# Substitutions in a minibinder against SdhE

The surface this binder covers lies mostly along a helix near the N terminus of SdhE, an FAD assembly factor from Alphaproteobacteria. It is rich in lysine and arginine, with an exposed isoleucine and tryptophan among them and acidic residues at its edges. The binder is a 63-residue protein with three helices.

Target sequence: MTETLENRRKKLRIRAWRRGFKEADLILGRYADQALETMSETDVDDFDRLLDQLDADIYSWVIGSAPTPAAFDTPVMDALKSFRVDRDAAFGDGPKV

Starting binder sequence: PNFSKEEREIIARAVSIYEEYFIKEGGSSEEELEFLDQLSETLSNDVLSQALDEMLKVLKAYQ

Predicted structure:
Amino acid sequence: MTETLENRRKKLRIRAWRRGFKEADLILGRYADQALETMSETDVDDFDRLLDQLDADIYSWVIGSAPTPAAFDTPVMDALKSFRVDRDAAFGDGPKV
Amino acid sequence: PNFSKEEREIIARAVSIYEEYFIKEGGSSEEELEFLDQLSETLSNDVLSQALDEMLKVLKAYQ
Repeated sequence: MTETLENRRKKLRIRAWRRGFKEADLILGRYADQALETMSETDVDDFDRLLDQLDADIYSWVIGSAPTPAAFDTPVMDALKSFRVDRDAAFGDGPKV
Repeated sequence: PNFSKEEREIIARAVSIYEEYFIKEGGSSEEELEFLDQLSETLSNDVLSQALDEMLKVLKAYQ
């Protein structure tokens, strides 16, 4: 039986929230809740691949403390970086240079 | 919208396994992916959809 895109998205929401690293949970999980229902299948594929990486690596790329590998330099990563800036403003951390 | 008793029991067991083994006992990410894939292979799309919703709700309660 072919899995629906809806169920694939629900599985990705679970994976995004189950990082065990609070800062990653807040970025990846909240991004997934907001964005996954409107993602194209290509963007879902890119997010899927990203969530296979280590939490510390993903977080370092999103916040810019390490360069994003070319394989993950995708529209999803761009959106996560933008989402993180908006989240920081909303939670009082403020924009960072 | 309504699930049979058997379907509700399957959903409840999947959610219980996920909570007890993966959330509480810290089951590995590889095992978690394999568990989710097994559910996708064995459950109908409607039953899977409900189980995933309940698993996410439980997971977020631990956050």

All structures and binding effects here are computed, so however reasonable they look, they are not measurements. Each step makes one substitution in the binder and compares the result with the reference, the best design so far.

## Step 1: Asp53 to Val

Asp53, in the binder's third helix, lies against target Lys10 and forms a salt bridge with it. With valine here, the predicted effect is strongly negative, and the complex cannot be modelled reliably. Valine has no charge to offer the lysine and is a poor helix former, either of which could contribute.

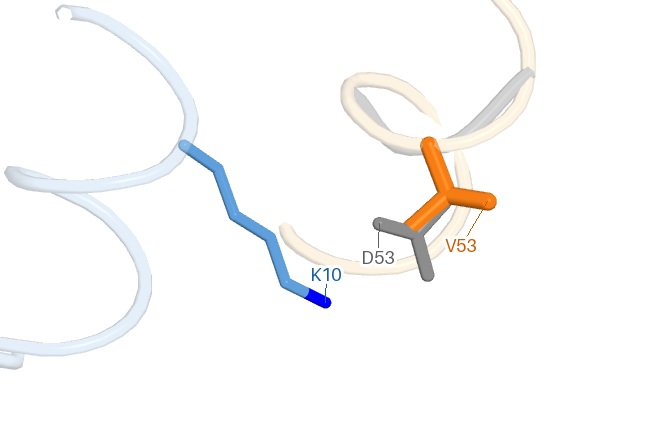
Asp53 to Val overlaid on the reference near target Lys10, with the old side chain gray, the new one orange and target residues blue. In every panel, a dashed line is a polar contact in that particular model; the text goes by what most predictions agree on, which may be fewer bonds.

## Step 2: Asp53 to Tyr

The same aspartate, partner of target Lys10, becomes tyrosine. The predicted effect is again strongly negative, with no dependable binding arrangement. An aromatic ring can sit against a lysine and a hydroxyl can accept a hydrogen bond, but apparently neither replaces the charge pair.

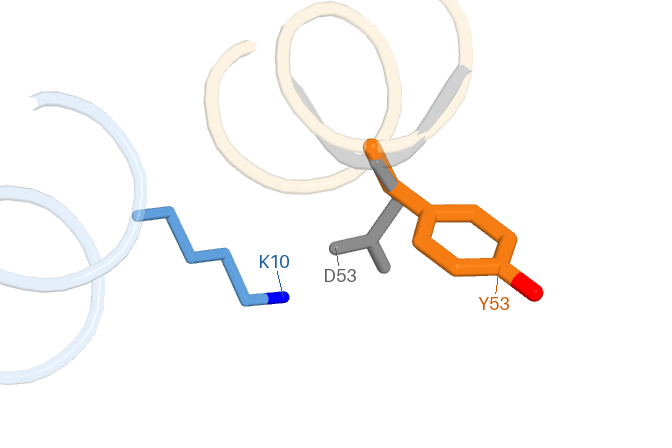
Asp53 to Tyr overlaid on the reference, with target Lys10.

## Step 3: Glu32 to Asp

Glu32, in the binder's second helix, rests on target Arg18 and makes a salt bridge to it. Shortening it to aspartate has a large negative predicted effect and leaves the binder's placement uncertain. Since the charge is unchanged, the likely problem is reach, perhaps compounded by aspartate's weaker preference for helices.

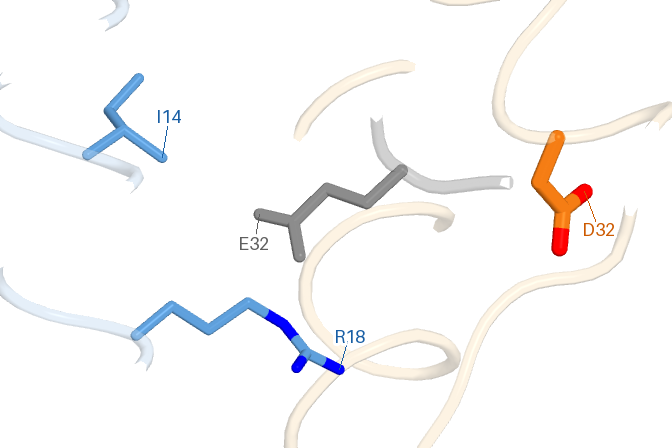
Glu32 to Asp overlaid on the reference, with target Ile14 and Arg18.

## Step 4: Asp37 to Ser

Further along the second helix, Asp37 pairs with target Lys11. For serine, the predicted effect is strongly negative, and no trustworthy complex emerges. Serine is polar, but it is short and neutral, so the loss of the salt bridge is the probable cause.

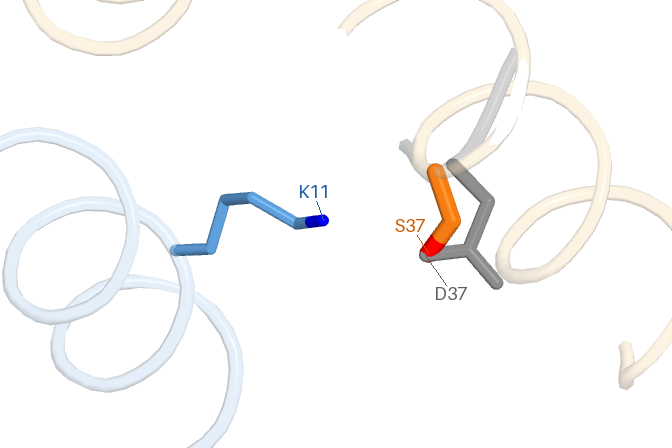
Asp37 to Ser overlaid on the reference, with target Lys11.

## Step 5: Leu52 to Tyr

Leu52, in the third helix, nestles among target Asn7, Lys10, Lys11 and Ile14. The predicted effect of tyrosine is neutral, so the reference stays.

The ring keeps those contacts, and the tyrosine adds a hydrogen bond to target Glu3, while binder Ser40 loses its bond to target Lys11. The site seems to have room for a larger side chain, with the gain and loss roughly cancelling.

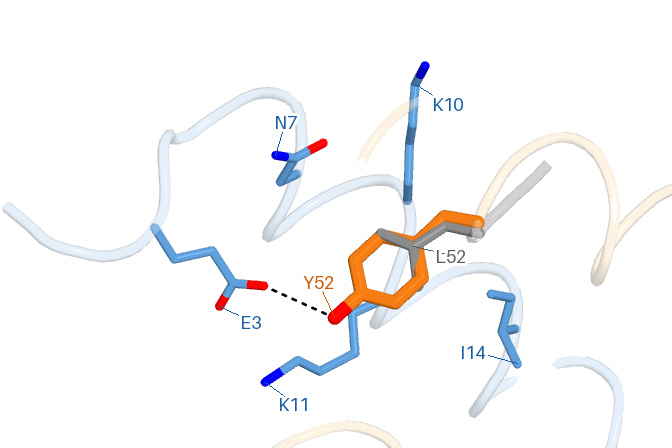
Leu52 to Tyr among target Glu3, Asn7, Lys10, Lys11 and Ile14.

## Step 6: Leu48 to Lys

One turn earlier, Leu48 leans on target Asn7. With lysine in its place, the predicted effect is negative.

Lys48 still touches Asn7 and gains a salt bridge to target Glu3, but binder Met55 loses contact with target Ile14. The new charge pair may be too exposed to repay the lost packing, or the cost of bringing a positive charge to a basic surface.

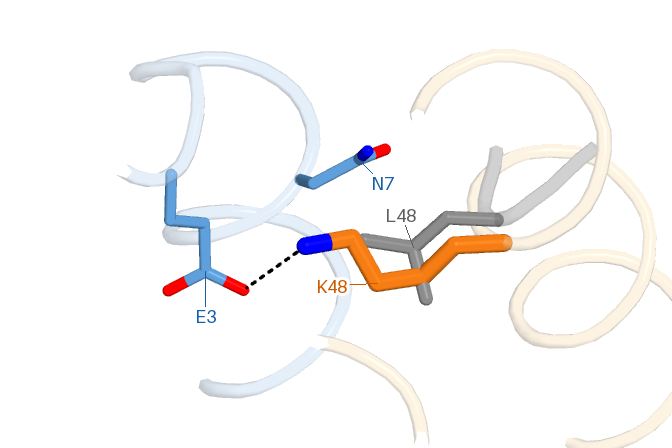
Leu48 to Lys beside target Glu3 and Asn7.

## Step 7: Asp46 to Glu

Asp46, near the start of the third helix, has no lasting contact with the target. Lengthening it to glutamate has a positive predicted effect, and this design becomes the reference.

Glu46 makes no lasting contact either, so the interface does not explain the gain. One possibility is that glutamate, the better helix former, steadies the binder.

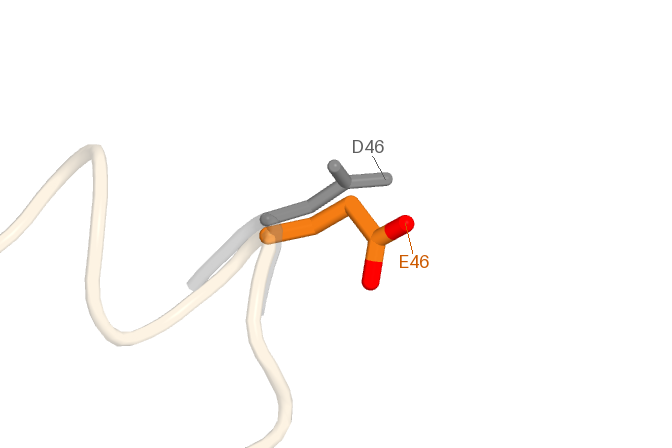
Asp46 to Glu, with no target residue close enough to be drawn.

## Step 8: Gln63 to Thr

Gln63, the binder's last residue, rests against target Trp17. Threonine's predicted effect is neutral, and glutamine is retained. The shorter side chain only grazes the tryptophan, which suggests that this terminal contact contributes little.

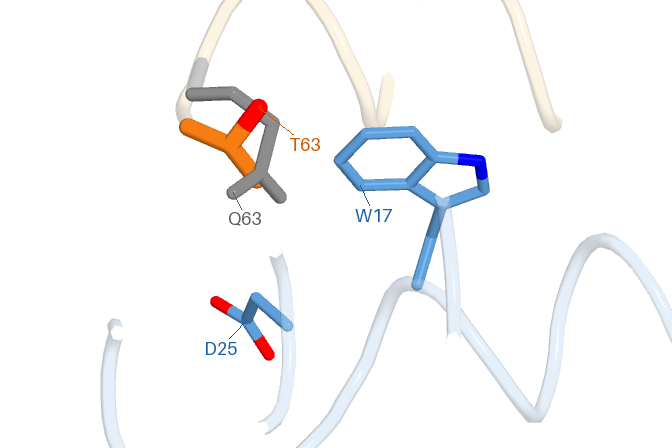
Gln63 to Thr near target Trp17 and Asp25.

## Step 9: Leu56 to Asp

Leu56, in the third helix, makes contact with target Arg13, Ile14 and Trp17. When it becomes aspartate, the predicted effect is positive, and Asp56 joins Glu46 in the reference.

Asp56 gives up Ile14 and Trp17 but stays against Arg13 and forms a salt bridge with it. Binder Asp53 now pairs with Arg13 too, and binder Leu36 takes over from Leu52 in touching Ile14. A polar partner for this charged patch plausibly outweighs both the lost packing and the nearby like charge of target Asp33.

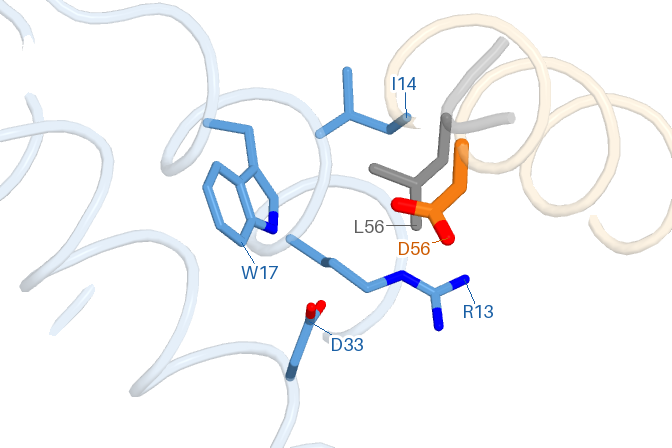
Leu56 to Asp with target Arg13, Ile14, Trp17 and Asp33.

## Step 10: Asp53 to Leu

Binder Asp53 now bridges target Lys10 and Arg13. For leucine, the predicted effect is strongly negative, and the model settles on no reliable complex. Leucine suits helices well, so this result points to the missing carboxylate more than to helix stability.

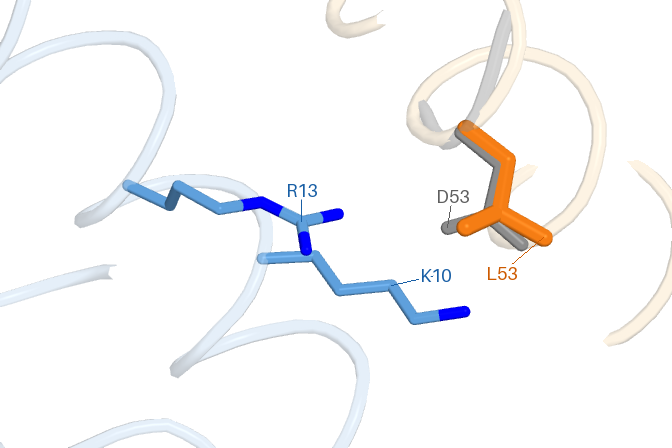
Asp53 to Leu overlaid on the reference, with target Lys10 and Arg13.

## Step 11: Leu52 to Gln

In the current reference, Leu52 lies against target Asn7, Lys10 and Lys11. Glutamine brings a large negative predicted effect, with the binding arrangement left in doubt. Given that tyrosine was tolerated earlier, the position probably needs a substantial nonpolar surface to meet the lysines' hydrocarbon stems, which an amide cannot supply.

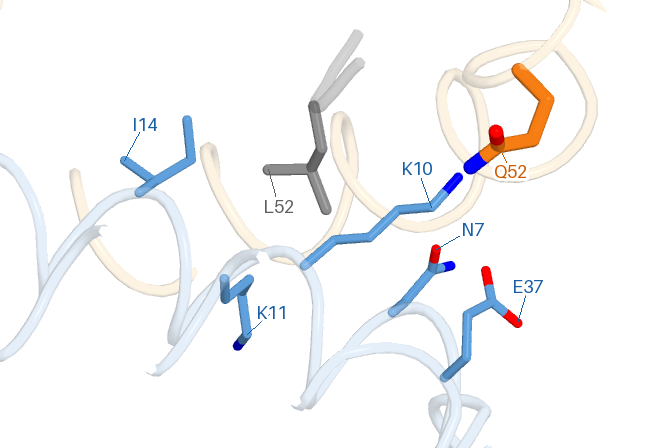
Leu52 to Gln overlaid on the reference, with target Asn7, Lys10, Lys11, Ile14 and Glu37.

## Step 12: Gly27 to Asn

Gly27, in the loop between the binder's first two helices, hydrogen bonds through its backbone to target Arg18. The predicted effect of asparagine is negative.

The backbone bond survives, and contact with target Ile14 passes from binder Leu36 back to Leu52. These changes offer no clear explanation, though the loop may benefit from glycine's conformational freedom.

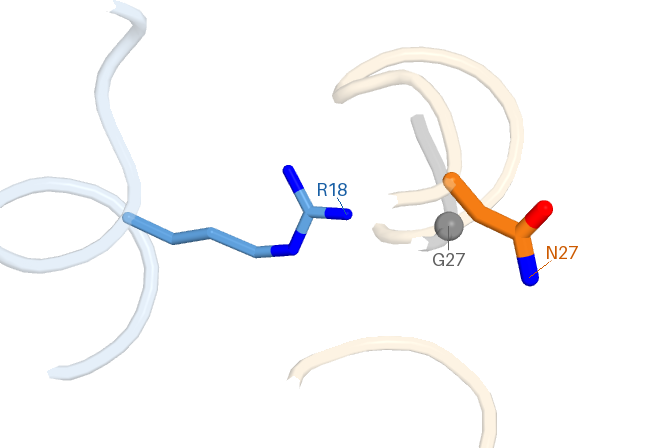
Gly27 to Asn beside target Arg18.

## Step 13: Leu59 to Glu

Late in the third helix, Leu59 sits against target Trp17 and Arg18. With glutamate, the predicted effect is strongly negative, and the binder can no longer be placed with any certainty. Although an arginine is close, this site probably calls for nonpolar packing, and partly burying a carboxylate beside the tryptophan would be costly.

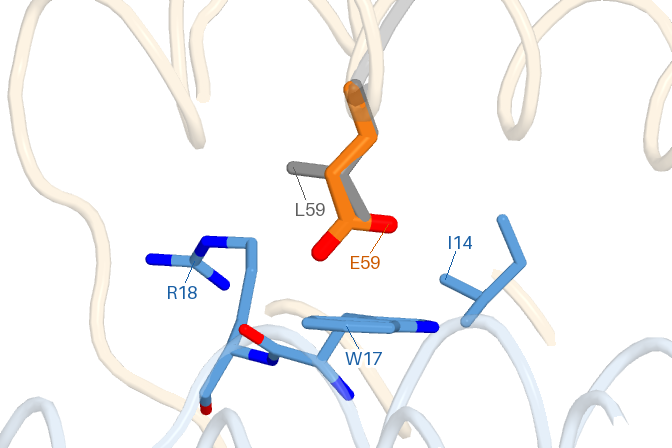
Leu59 to Glu overlaid on the reference, with target Ile14, Trp17 and Arg18.

## Step 14: Asn45 to Glu

Asn45, at the start of the third helix, hydrogen bonds to the backbone of target Thr2, touches Thr4 and bonds through its own backbone to Asn7. Here glutamate has a negative predicted effect.

The Thr4 and Asn7 contacts remain, but the bond to Thr2 disappears. A likely reason is that the longer carboxylate matches neither the geometry of asparagine's amide nor its ability to donate a hydrogen bond.

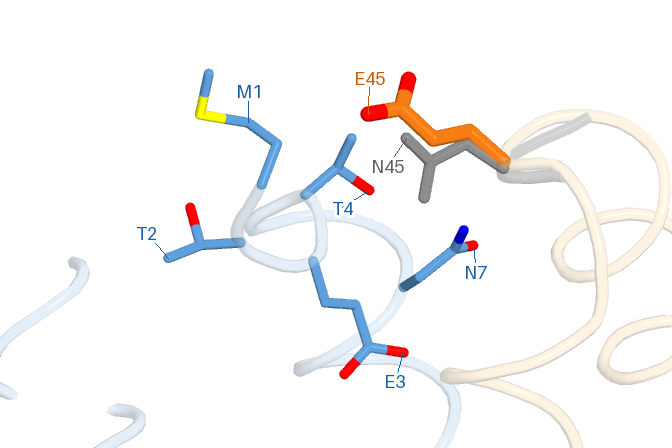
Asn45 to Glu with target Met1, Thr2, Glu3, Thr4 and Asn7.

## Step 15: Leu33 to Glu

Leu33, in the second helix, lies along target Arg15. The predicted effect of glutamate is positive, and Glu33 is carried forward with Glu46 and Asp56.

Glutamate keeps the contact and adds a salt bridge to Arg15. Its stem can plausibly do some of leucine's packing while its tip meets the charge, a combination that seems to outweigh the proximity of target Asp48 and Asp52.

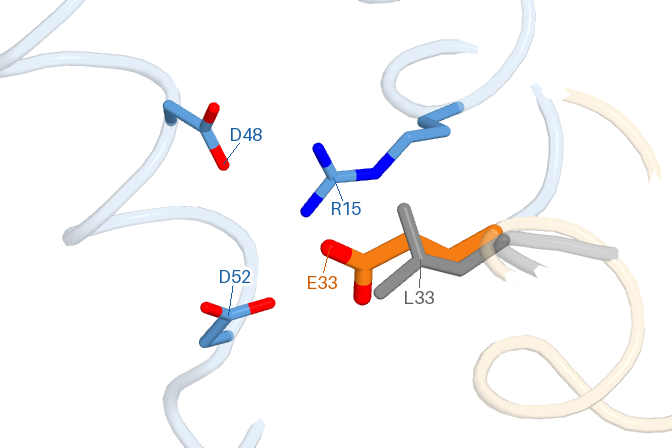
Leu33 to Glu with target Arg15, Asp48 and Asp52.

## Step 16: Leu59 to Ile

Leu59, still against target Trp17 and Arg18, changes to its isomer isoleucine. The predicted effect is neutral, so leucine stays.

Ile59 keeps Trp17 and trades Arg18 for target Ile14, while binder Ser29 loses a hydrogen bond to the Arg18 backbone. Taken with the glutamate result, this suggests that nonpolar character matters more here than exact shape.

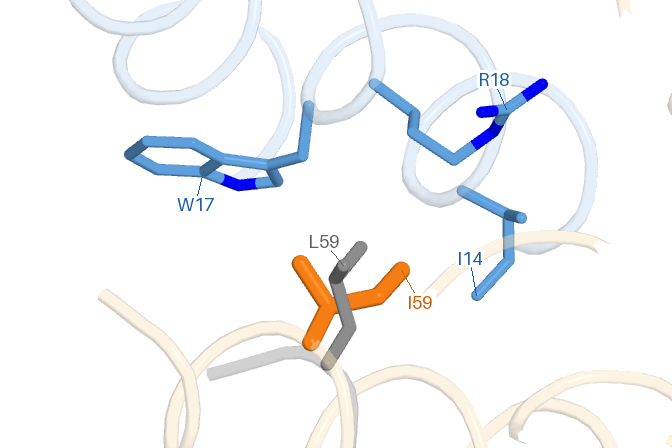
Leu59 to Ile with target Ile14, Trp17 and Arg18.

## Step 17: Asp56 to Glu

Binder Asp56 forms a salt bridge with target Arg13 and lies near target Asp33. On lengthening it to glutamate, the predicted effect is negative.

Glu56 still touches Arg13 but loses the salt bridge, while remaining close to Asp33. Binder Ser29 also loses its bond to target Arg18, and Gln63 its contact with target Trp17. The longer acid appears to bear the repulsion without the compensating pairing.

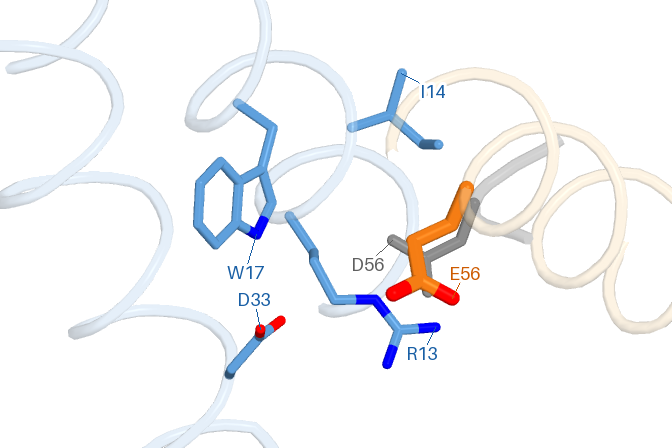
Asp56 to Glu with target Arg13, Ile14, Trp17 and Asp33.

## Step 18: Asp53 to Trp

Asp53, paired with target Lys10 and Arg13, is replaced by tryptophan. The predicted effect is strongly negative, and no credible complex results. Neutral side chains of very different sizes have all fared this way, which implicates the lost charge, although no other acid has been tried here.

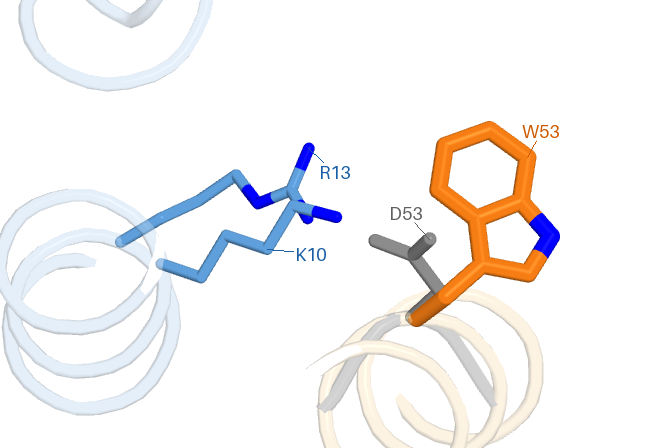
Asp53 to Trp overlaid on the reference, with target Lys10 and Arg13.

## Step 19: Asp56 to Tyr

Asp56, the other partner of target Arg13, becomes tyrosine. The predicted effect is neutral, and the reference is unchanged.

Tyr56 lies against target Arg13, Trp17 and Asp33, and hydrogen bonds to Asp33. Binder Leu52 and Met55 regain contact with target Ile14, while Gln63 leaves Trp17. The salt bridge therefore seems replaceable, as packing and a well-placed hydroxyl serve about equally well.

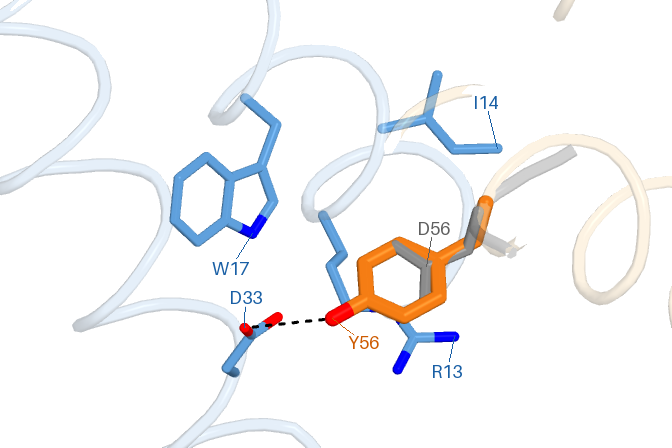
Asp56 to Tyr with target Arg13, Ile14, Trp17 and Asp33.

## The resulting design

The best design is the one from step 15, combining Leu33 to Glu, Asp46 to Glu and Leu56 to Asp. Its predicted binding is far better than the starting design's, and its interface is modelled with confidence.

Final binder sequence: PNFSKEEREIIARAVSIYEEYFIKEGGSSEEEEEFLDQLSETLSNEVLSQALDEMDKVLKAYQ

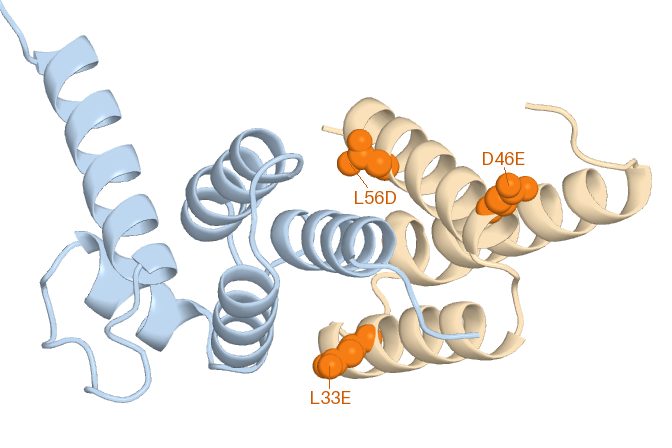
The whole final complex, with the target pale blue, the binder pale orange and the side chains that differ from the start as orange spheres.

## What this target wants from a binder

The predictions favor acids placed to meet the target's basic residues: binder Glu32 for Arg18, Glu33 for Arg15, Asp37 for Lys11, and Asp53 for Lys10 and Arg13. Length matters as well as charge, with glutamate preferred at position 32 and aspartate preferred over glutamate at 56. Tyrosine does as well as aspartate at 56, apparently by engaging target Asp33.

Among these charges, the predictions favor nonpolar packing: leucine or tyrosine at binder position 52, and leucine or isoleucine at 59 against target Trp17. At the edges they favor Asn45 for its hydrogen bonding, glycine at 27 and, away from the target, glutamate at 46. Position 63 appears to matter little.

The changes they disfavor most are removing the charge at binder position 37 or 53, shortening Glu32, and putting glutamine at 52 or glutamate at 59. Lysine at 48 is also disfavored despite its new salt bridge, so an added contact is best judged alongside whatever it displaces.